Side-chain replacements in an antibody Fv against Mediator complex subunit 10

The target is Mediator complex subunit 10: MSTSNEIAQLNQLLSDIKVLMGSLSILDTATLNKDQVSIATALDAINFRVSEINKIVSNLNLRNPTNLMELPINEIWNELSKPNPDTKVLHSLFDDQIDTVRKTALSEILTLSIE

The starting Fv, numbered sequentially along each of its heavy and light chains: VH: EVQLVESGGGLIQPGGSLRLSCVVSGFDVSSSRMSWIRQAPGKGLEWVSVISSRGKTYYADSVKGRFTISRDSSQNTLYLQMNSLRAEDTAVYYCARVSLFFDAWGQGTLVTVSS VL: DIQMTQSPSPLSASVGDRVTITCQASQDILIFLNWYQQKPGKAPKLLIHDSNTLAAGVPSRFSGSGSGTDFTFTISSLQPEDIATYYCQQDVSYEWTFGGGTKVEIK

The predicted pose of the binder on its target:
Amino acid sequence: MSTSNEIAQLNQLLSDIKVLMGSLSILDTATLNKDQVSIATALDAINFRVSEINKIVSNLNLRNPTNLMELPINEIWNELSKPNPDTKVLHSLFDDQIDTVRKTALSEILTLSIE
Amino acid sequence: EVQLVESGGGLIQPGGSLRLSCVVSGFDVSSSRMSWIRQAPGKGLEWVSVISSRGKTYYADSVKGRFTISRDSSQNTLYLQMNSLRAEDTAVYYCARVSLFFDAWGQGTLVTVSS
Amino acid sequence: DIQMTQSPSPLSASVGDRVTITCQASQDILIFLNWYQQKPGKAPKLLIHDSNTLAAGVPSRFSGSGSGTDFTFTISSLQPEDIATYYCQQDVSYEWTFGGGTKVEIK
Repeated sequence: MSTSNEIAQLNQLLSDIKVLMGSLSILDTATLNKDQVSIATALDAINFRVSEINKIVSNLNLRNPTNLMELPINEIWNELSKPNPDTKVLHSLFDDQIDTVRKTALSEILTLSIE
Repeated sequence: EVQLVESGGGLIQPGGSLRLSCVVSGFDVSSSRMSWIRQAPGKGLEWVSVISSRGKTYYADSVKGRFTISRDSSQNTLYLQMNSLRAEDTAVYYCARVSLFFDAWGQGTLVTVSS
Repeated sequence: DIQMTQSPSPLSASVGDRVTITCQASQDILIFLNWYQQKPGKAPKLLIHDSNTLAAGVPSRFSGSGSGTDFTFTISSLQPEDIATYYCQQDVSYEWTFGGGTKVEIK
């Protein structure tokens, strides 16, 4: 895998994180408003973005085992698979970890761009 | 619409205690990291404390051991318990949401610590 | 504790001028630097995150650059509504620290 392709994957990861954070915010508002259509739409978007993030993170972790990006993916998927996922549980599972993944991705882009 | 409204500021003597409140709307207080930032009159911004979605707390060294950040999801309210107040604690105290950055702020509440 | 030093402070400029503010960190913070605008009597507002990324809805006349310890914030053409104090903030760790602020005034 070329350095250019790795930077492209890291940038896609950052974009996916941005969309995920937006979808989580939409879910919060929809839950407060008891808007079931918006809840379902936001959960679908979250599920899709978690899947895309996991694909990229798993691939990058295989290439860079000394700089692992960690999310509790199995616990996130378990919660998303419930009939009525709990937004507070989802936020607790993402907590500081999504910001750590974002910062790790940005640091890696900076490192690869110098090389 | 995301709103944050601080209250509980006032005039207090050194050594006294005061509890600040921040009522949030448009999102659940436990769905984001939440922070207090203060600004002494005519001075710059100083970070005070943060509570994560998981409930982990962090403090600036200047307030560690004297201030306690907490929240109550049933009231959708963030708190700052301030004990052993000192003249240098005089400031406008802002409540802020921290999704990835300080992206929503209240208008602040003034705390004056004076004999 | 990471200290952030801003200059100049204050800064006087005319409408239409290019305004440049610098921020220096006491240690390497990579690109984890944000810029906030605070208008008189108002709460701060995020303008730029991660050195050079504009927050949503922020006009393109605002820009940022830098990495490591030296960072620059630029207003390409100063507008009357840009009268404010601008703060940099390091975002490396939870003991977040702000620069001292740069008050931008119209001369």

Every structure here is a prediction, and every effect on binding is computed from the modelled interface rather than measured.

Trial 1. With valine in place of heavy Arg33 and aspartate in place of heavy Ser53, predicted binding is far weaker than for the starting design, the first parent. Heavy Arg33 forms salt bridges with target Asp96 and Asp99, while heavy Ser53 rests against target His91 and hydrogen-bonds through its backbone to Asp95. The variant cannot be placed reliably, so its contacts are unknown. Removing a positive charge and adding a negative one beside this acidic patch probably creates repulsion.

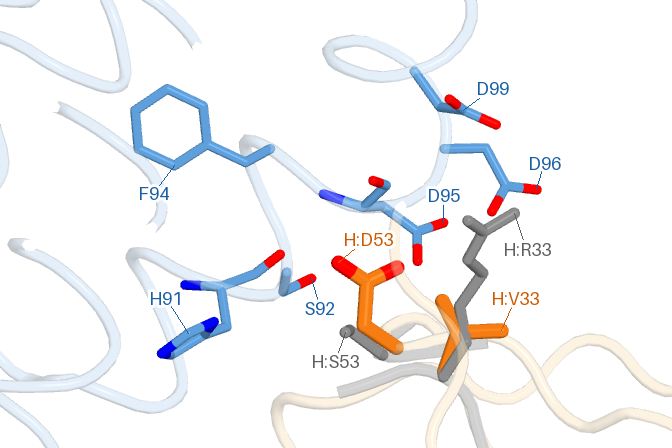
Valine in place of heavy Arg33 and aspartate in place of heavy Ser53, overlaid on the parent's pose near target His91, Asp95, Asp96 and Asp99, with old side chains gray, new ones orange and target residues blue. Dashes in these pictures mark polar contacts in a single prediction; the text goes by what most predictions agree on, which may be fewer bonds.

Trial 2. Valine in place of heavy Ser53 and isoleucine in place of light Leu30 improve the modelled interface, and this design becomes the parent. The valine keeps the serine's contacts and adds packing against target Ser92 and Asp95. Light residue 30 shifts from target Leu110 to Ser107, and light Ser67 now meets Leu110. Closer packing may outweigh the losses, which include heavy Ser52's hydrogen bond to target Asp95, but neither replacement can be credited alone.

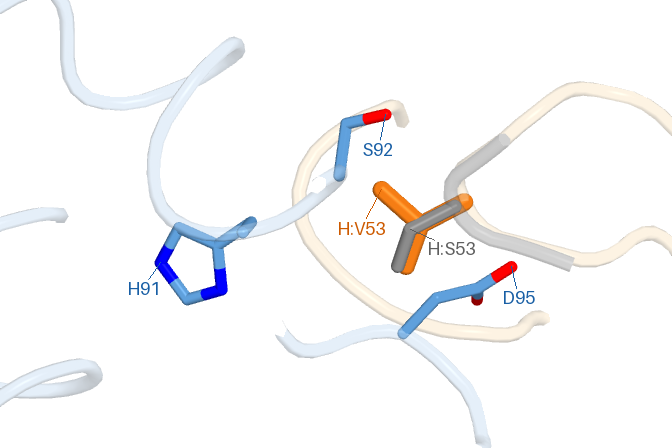
Valine in place of heavy Ser53, with target His91, Ser92 and Asp95.

Trial 3. Aspartate in place of heavy Arg97 and histidine in place of heavy Phe101 make the design rank far lower. Heavy residue 97 has no lasting target contact in either form, and the histidine lies against target Arg102 as the phenylalanine does. Direct contacts therefore explain little. The charge reversal may disturb the heavy-chain loops, since heavy Asp28 and Ser31 both lose hydrogen bonds to target Asp28.

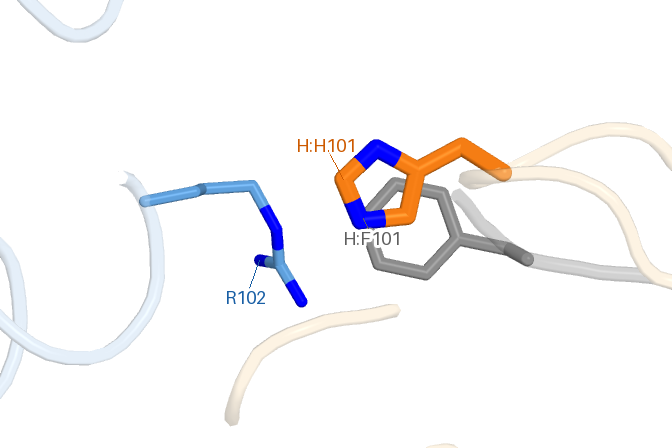
Histidine in place of heavy Phe101, beside target Arg102.

Trial 4. Tyrosine in place of heavy Ser30 and histidine in place of heavy Ser31 leave predicted affinity about level, so the parent stays. The tyrosine finds no steady partner. The histidine keeps the serine's bonds and adds packing against target Asp28, Thr87 and Lys88. Meanwhile heavy Asp28 loses its salt bridge to target Lys88, and light Ile31 leaves target Leu110, so gains and losses may cancel.

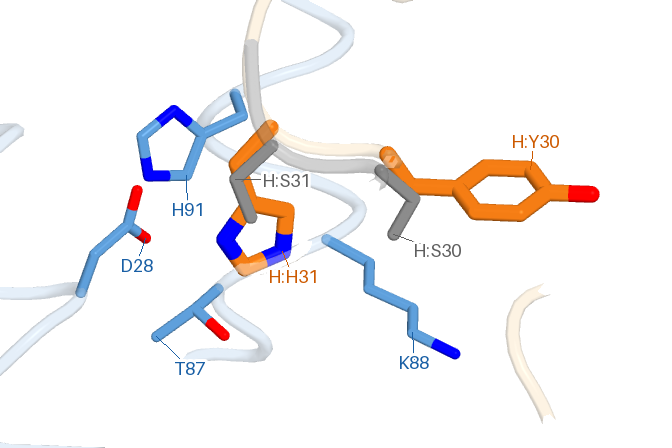
Tyrosine in place of heavy Ser30 and histidine in place of heavy Ser31, with target Asp28, Thr87, Lys88 and His91.

Trial 5. With phenylalanine in place of heavy Leu100, predicted affinity rises, and the replacement is carried forward. The leucine touches target Met21, Asp99 and Arg102; the ring keeps these and also reaches Ile17 and Ile98. As the only replacement, it earns the credit, even though hydrogen bonds from heavy Asp28 and Ser31 to target Asp28 disappear. It plausibly fits this partly hydrophobic patch better than leucine does, whether through shape or size.

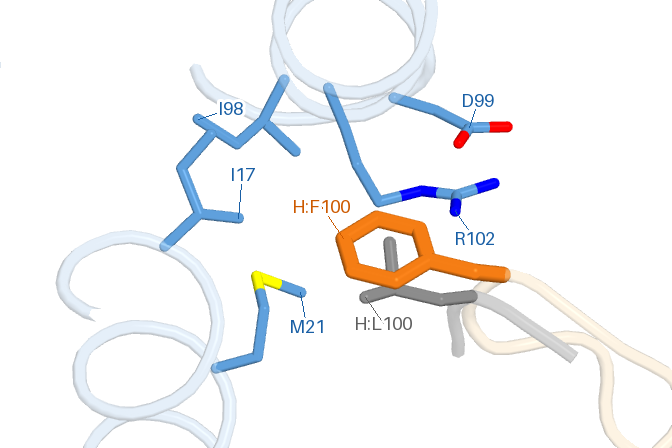
Phenylalanine in place of heavy Leu100, among target Ile17, Met21, Ile98, Asp99 and Arg102.

Trial 6. A design with asparagine in place of heavy Ser52 and tyrosine in place of heavy Arg54 comes out behind in the prediction. Heavy residue 52 only grazes target Asp95 and Asp96 either way. The arginine, however, forms a salt bridge with target Asp95 and hydrogen-bonds to the backbones of Ser92 and Leu93. Tyrosine keeps only the Ser92 contacts, so the lost hold on Asp95 is the likelier cause.

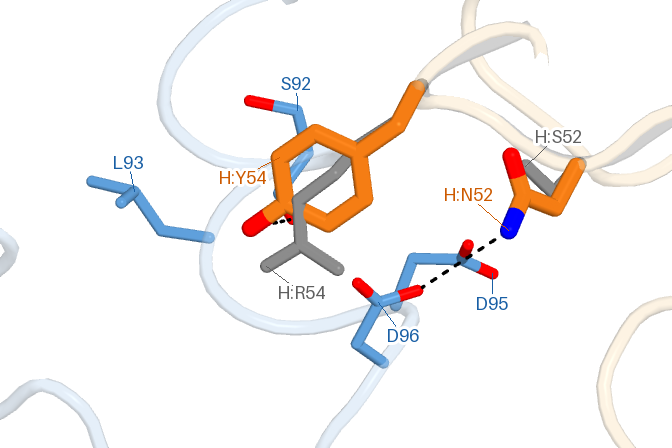
Asparagine in place of heavy Ser52 and tyrosine in place of heavy Arg54, with target Ser92, Leu93, Asp95 and Asp96.

Trial 7. Histidine in place of heavy Arg33 and leucine in place of heavy Phe101 weaken predicted binding. The histidine touches target Asp95 and hydrogen-bonds to Asp96 but, being shorter and mostly neutral, does not reproduce the salt bridges to Asp96 and Asp99. The leucine loses the ring's contact with target Arg102. Either loss could matter, and new hydrogen bonds from light Val92 and Tyr94 apparently do not compensate.

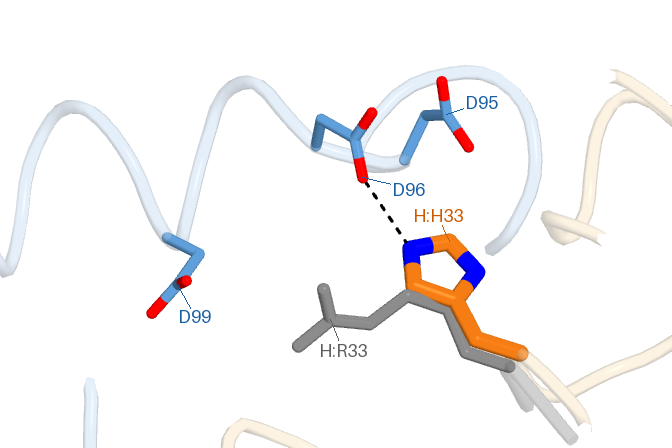
Histidine in place of heavy Arg33, with target Asp95, Asp96 and Asp99.

Trial 8. With phenylalanine in place of light Ile31 and glutamine in place of light Phe32, the modelled interface deteriorates sharply. In the parent, the isoleucine covers target Leu106 and Leu110, and the phenylalanine covers Lys103 and Leu106. No dependable pose emerges for the variant. A bulkier residue at 31 and a polar one at 32 may together spoil the fit to this largely nonpolar helical surface.

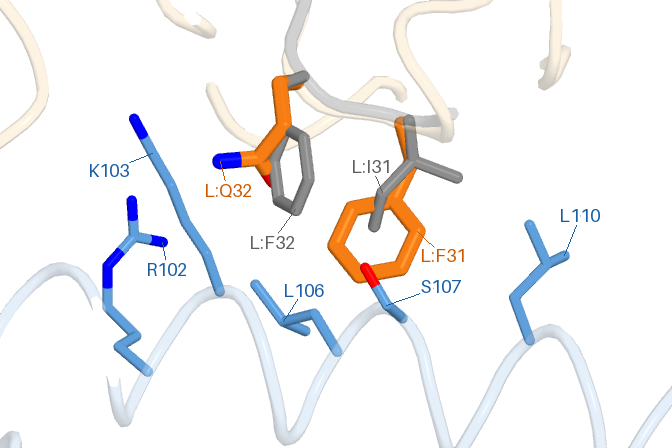
Phenylalanine in place of light Ile31 and glutamine in place of light Phe32, overlaid on the parent's pose near target Lys103, Leu106 and Leu110.

Trial 9. Combining histidine in place of heavy Arg33 with glutamine in place of light Phe32 makes predicted affinity fall steeply. The replacements remove the charge that pairs with target Asp96 and Asp99 and the ring that lies on Lys103 and Leu106. Again the complex is too uncertain for new contacts to be read. Both replacements have appeared in other lower-ranking pairs, which casts suspicion on each without isolating either.

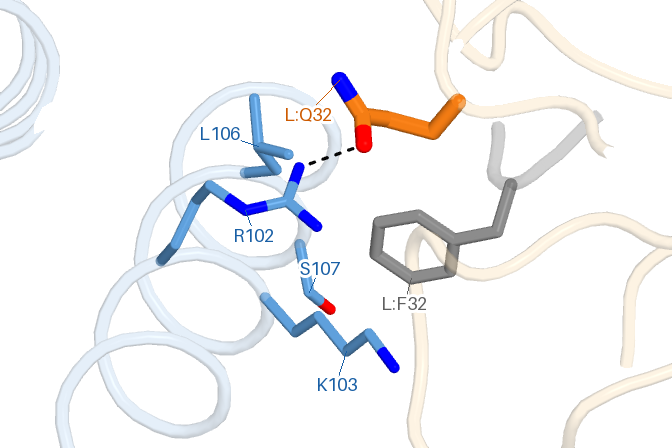
Glutamine in place of light Phe32, with target Arg102, Lys103, Leu106 and Ser107.

Trial 10. Leucine in place of heavy Phe27 and glutamate in place of heavy Asp28 hardly move the ranking, and neither is kept. Heavy residue 27 only brushes target Leu32 before and after. The longer glutamate retains the aspartate's charge but loses its salt bridge to target Lys88, which suggests that this bridge contributes little.

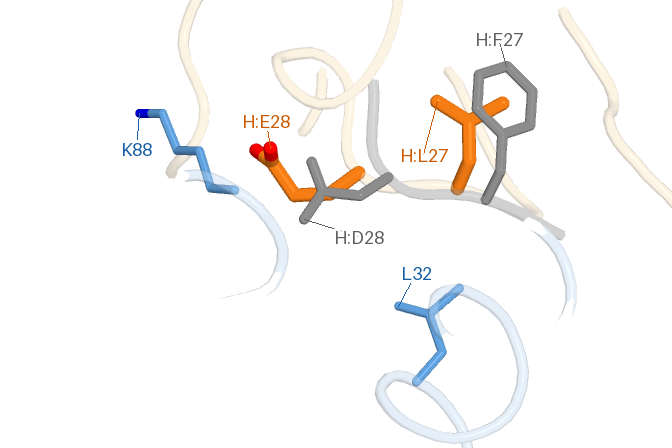
Leucine in place of heavy Phe27 and glutamate in place of heavy Asp28, with target Leu32 and Lys88.

Trial 11. With asparagine in place of heavy Arg54 and proline in place of light Phe32, the design ranks lower. The asparagine hydrogen-bonds to target Ser92 and Asp95 but lacks the salt bridge and the bond to the Leu93 backbone. The proline touches target Leu106 and no longer Lys103, which also loses a hydrogen bond from the backbone of light Asp91. Both replacements give up contacts, so both may share the cost.

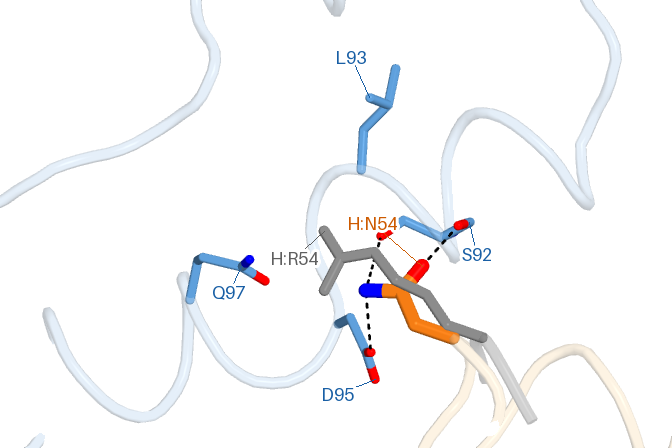
Asparagine in place of heavy Arg54, with target Ser92, Leu93, Asp95 and Gln97.

Trial 12. Methionine in place of light Phe32 and threonine in place of light Asp50 give much weaker predicted binding. The methionine preserves packing against target Lys103 and Leu106. The threonine still touches Leu106 but cannot form the aspartate's salt bridge with target Arg102. That missing charge pair is the clearest suspect, although the loss of the aromatic ring may also count.

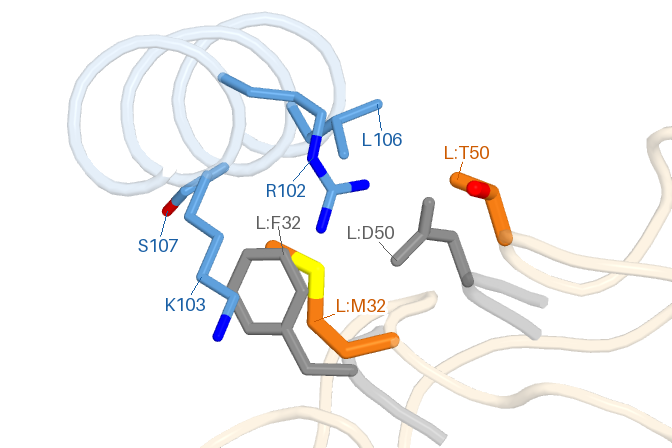
Methionine in place of light Phe32 and threonine in place of light Asp50, with target Arg102, Lys103 and Leu106.

Trial 13. Isoleucine in place of heavy Phe100 and leucine in place of light Asp50 put the design far behind in the prediction. Both parent residues meet target Arg102, the ring by packing and the aspartate through a salt bridge. The variant yields no trustworthy pose. As in trial 12, leaving that arginine at the interface without its acidic partner could be costly, but this pair alone cannot separate the two effects.

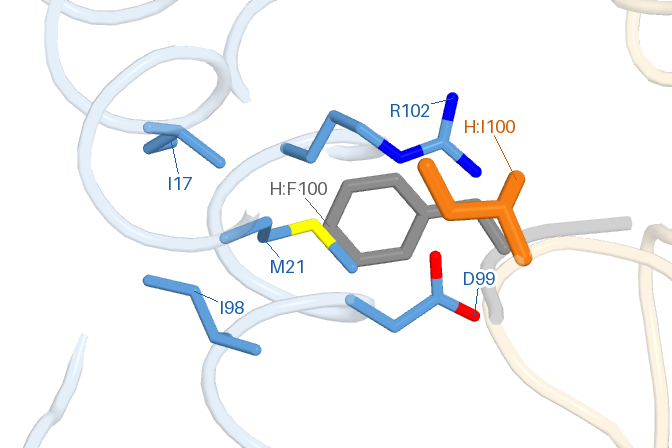
Isoleucine in place of heavy Phe100, with target Ile17, Met21, Ile98, Asp99 and Arg102.

Trial 14. With threonine in place of both heavy Asp28 and heavy Ser52, predicted binding is stronger, and this design becomes the parent. Heavy Thr28 trades the salt bridge to target Lys88 for backbone and side-chain hydrogen bonds to target Asp28. Heavy Ser31 also regains its bond to that aspartate while losing one to target His91. Heavy Thr52, like the serine, only skims target Asp95 and Asp96. A neutral hydroxyl plausibly suits target Asp28 better than another acid does, though neither replacement is tested alone.

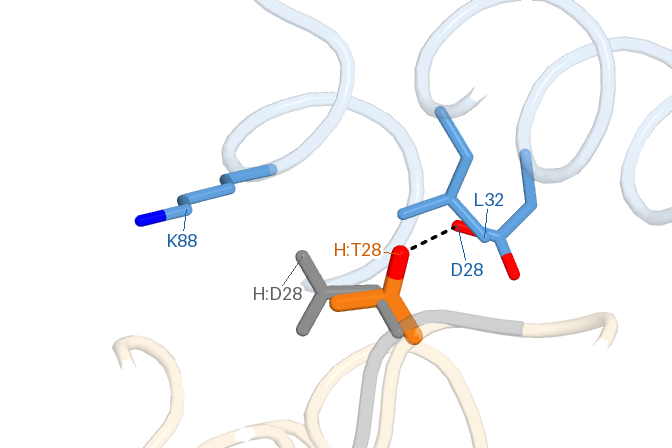
Threonine in place of heavy Asp28, with target Asp28, Leu32 and Lys88.

Trial 15. Valine in place of heavy Phe100 leaves predicted affinity essentially unchanged, and the parent is retained. The valine keeps contact with target Met21, Asp99 and Arg102 but falls short of Ile17 and Ile98, and heavy Phe101 parts from Arg102. The contacts do not explain why this costs so little. They do caution against attributing the gain in trial 5 simply to longer reach.

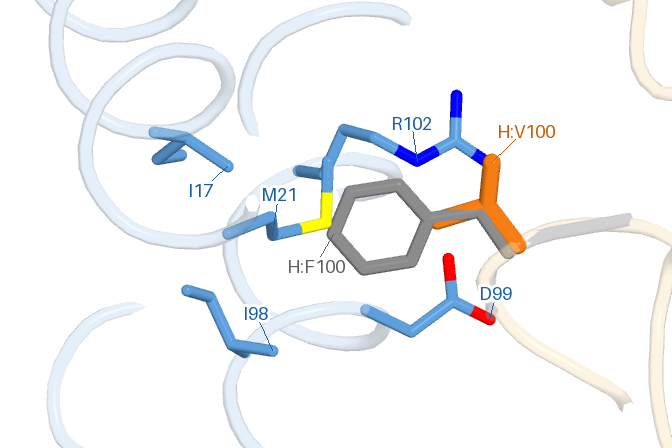
Valine in place of heavy Phe100, with target Ile17, Met21, Ile98, Asp99 and Arg102.

Trial 16. Isoleucine in place of heavy Phe100, now on its own, ranks about even with the parent and is not adopted. Of the ring's target partners it keeps only Met21 and Arg102, so a smaller, beta-branched hydrophobic residue appears adequate here. This points to the replacement of light Asp50 as the main problem in trial 13, although the parent has since changed.

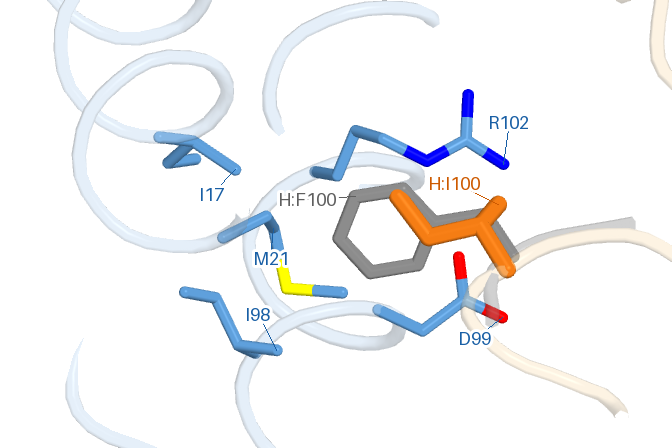
Isoleucine in place of heavy Phe100, among target Ile17, Met21, Ile98, Asp99 and Arg102.

Trial 17. Glutamine in place of light Ile31 and tyrosine in place of light Phe32 make no appreciable difference to predicted binding, so the parent stands. The glutamine stays on target Leu106 but loses Leu110. The tyrosine gives up Leu106, remains against target Lys103 and adds a hydrogen bond to its backbone. Set beside the other replacements of light Phe32, this suggests that keeping an aromatic ring helps, though all of them come in pairs.

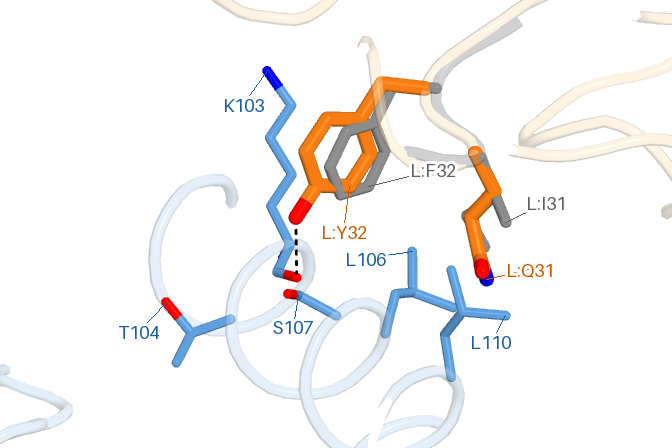
Glutamine in place of light Ile31 and tyrosine in place of light Phe32, with target Lys103, Leu106 and Leu110.

The best design overall comes from trial 14. It carries heavy Thr28, Thr52, Val53 and Phe100 together with light Ile30, ranks far higher than the start, and has a confidently predicted interface.

Its sequence is: VH: EVQLVESGGGLIQPGGSLRLSCVVSGFTVSSSRMSWIRQAPGKGLEWVSVITVRGKTYYADSVKGRFTISRDSSQNTLYLQMNSLRAEDTAVYYCARVSFFFDAWGQGTLVTVSS VL: DIQMTQSPSPLSASVGDRVTITCQASQDIIIFLNWYQQKPGKAPKLLIHDSNTLAAGVPSRFSGSGSGTDFTFTISSLQPEDIATYYCQQDVSYEWTFGGGTKVEIK

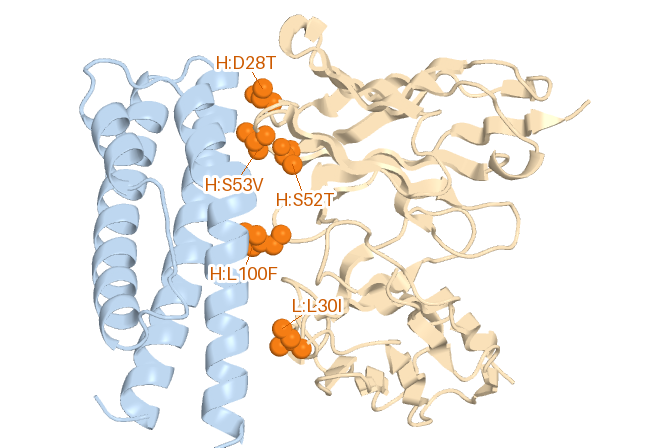
The whole final complex, with the target pale blue, the binder pale orange and the side chains that differ from the start as orange spheres.

Above all, the predictions favor a binder that matches this target's charges. Arginines at heavy 33 and 54 face the acidic patch of target Asp95, Asp96 and Asp99, while aspartates at light 50 and 91 pair with target Arg102 and Lys103. Every design that replaces heavy Arg33, heavy Arg54 or light Asp50 ranks lower, though always with a second replacement present. The case for light Asp91 rests on contacts alone.

Around these charges, the predictions favor nonpolar packing. Heavy 100, against target Met21 and Arg102, does better with phenylalanine than leucine, and valine or isoleucine serves about as well as phenylalanine in the final design. Phenylalanine at heavy 101 and an aromatic residue at light 32 appear to suit target Arg102 and Lys103, respectively. Heavy Val53 and light Ile30 help as a pair, as do the threonines at heavy 28 and 52, with heavy Thr28 offering hydrogen bonds to target Asp28.

The changes to avoid, on these predictions, are removing the central salt bridges, adding an acid beside the acidic patch, and probably putting glutamine at light 32 or reversing the charge at heavy 97. The salt bridge to target Lys88, by contrast, appears dispensable.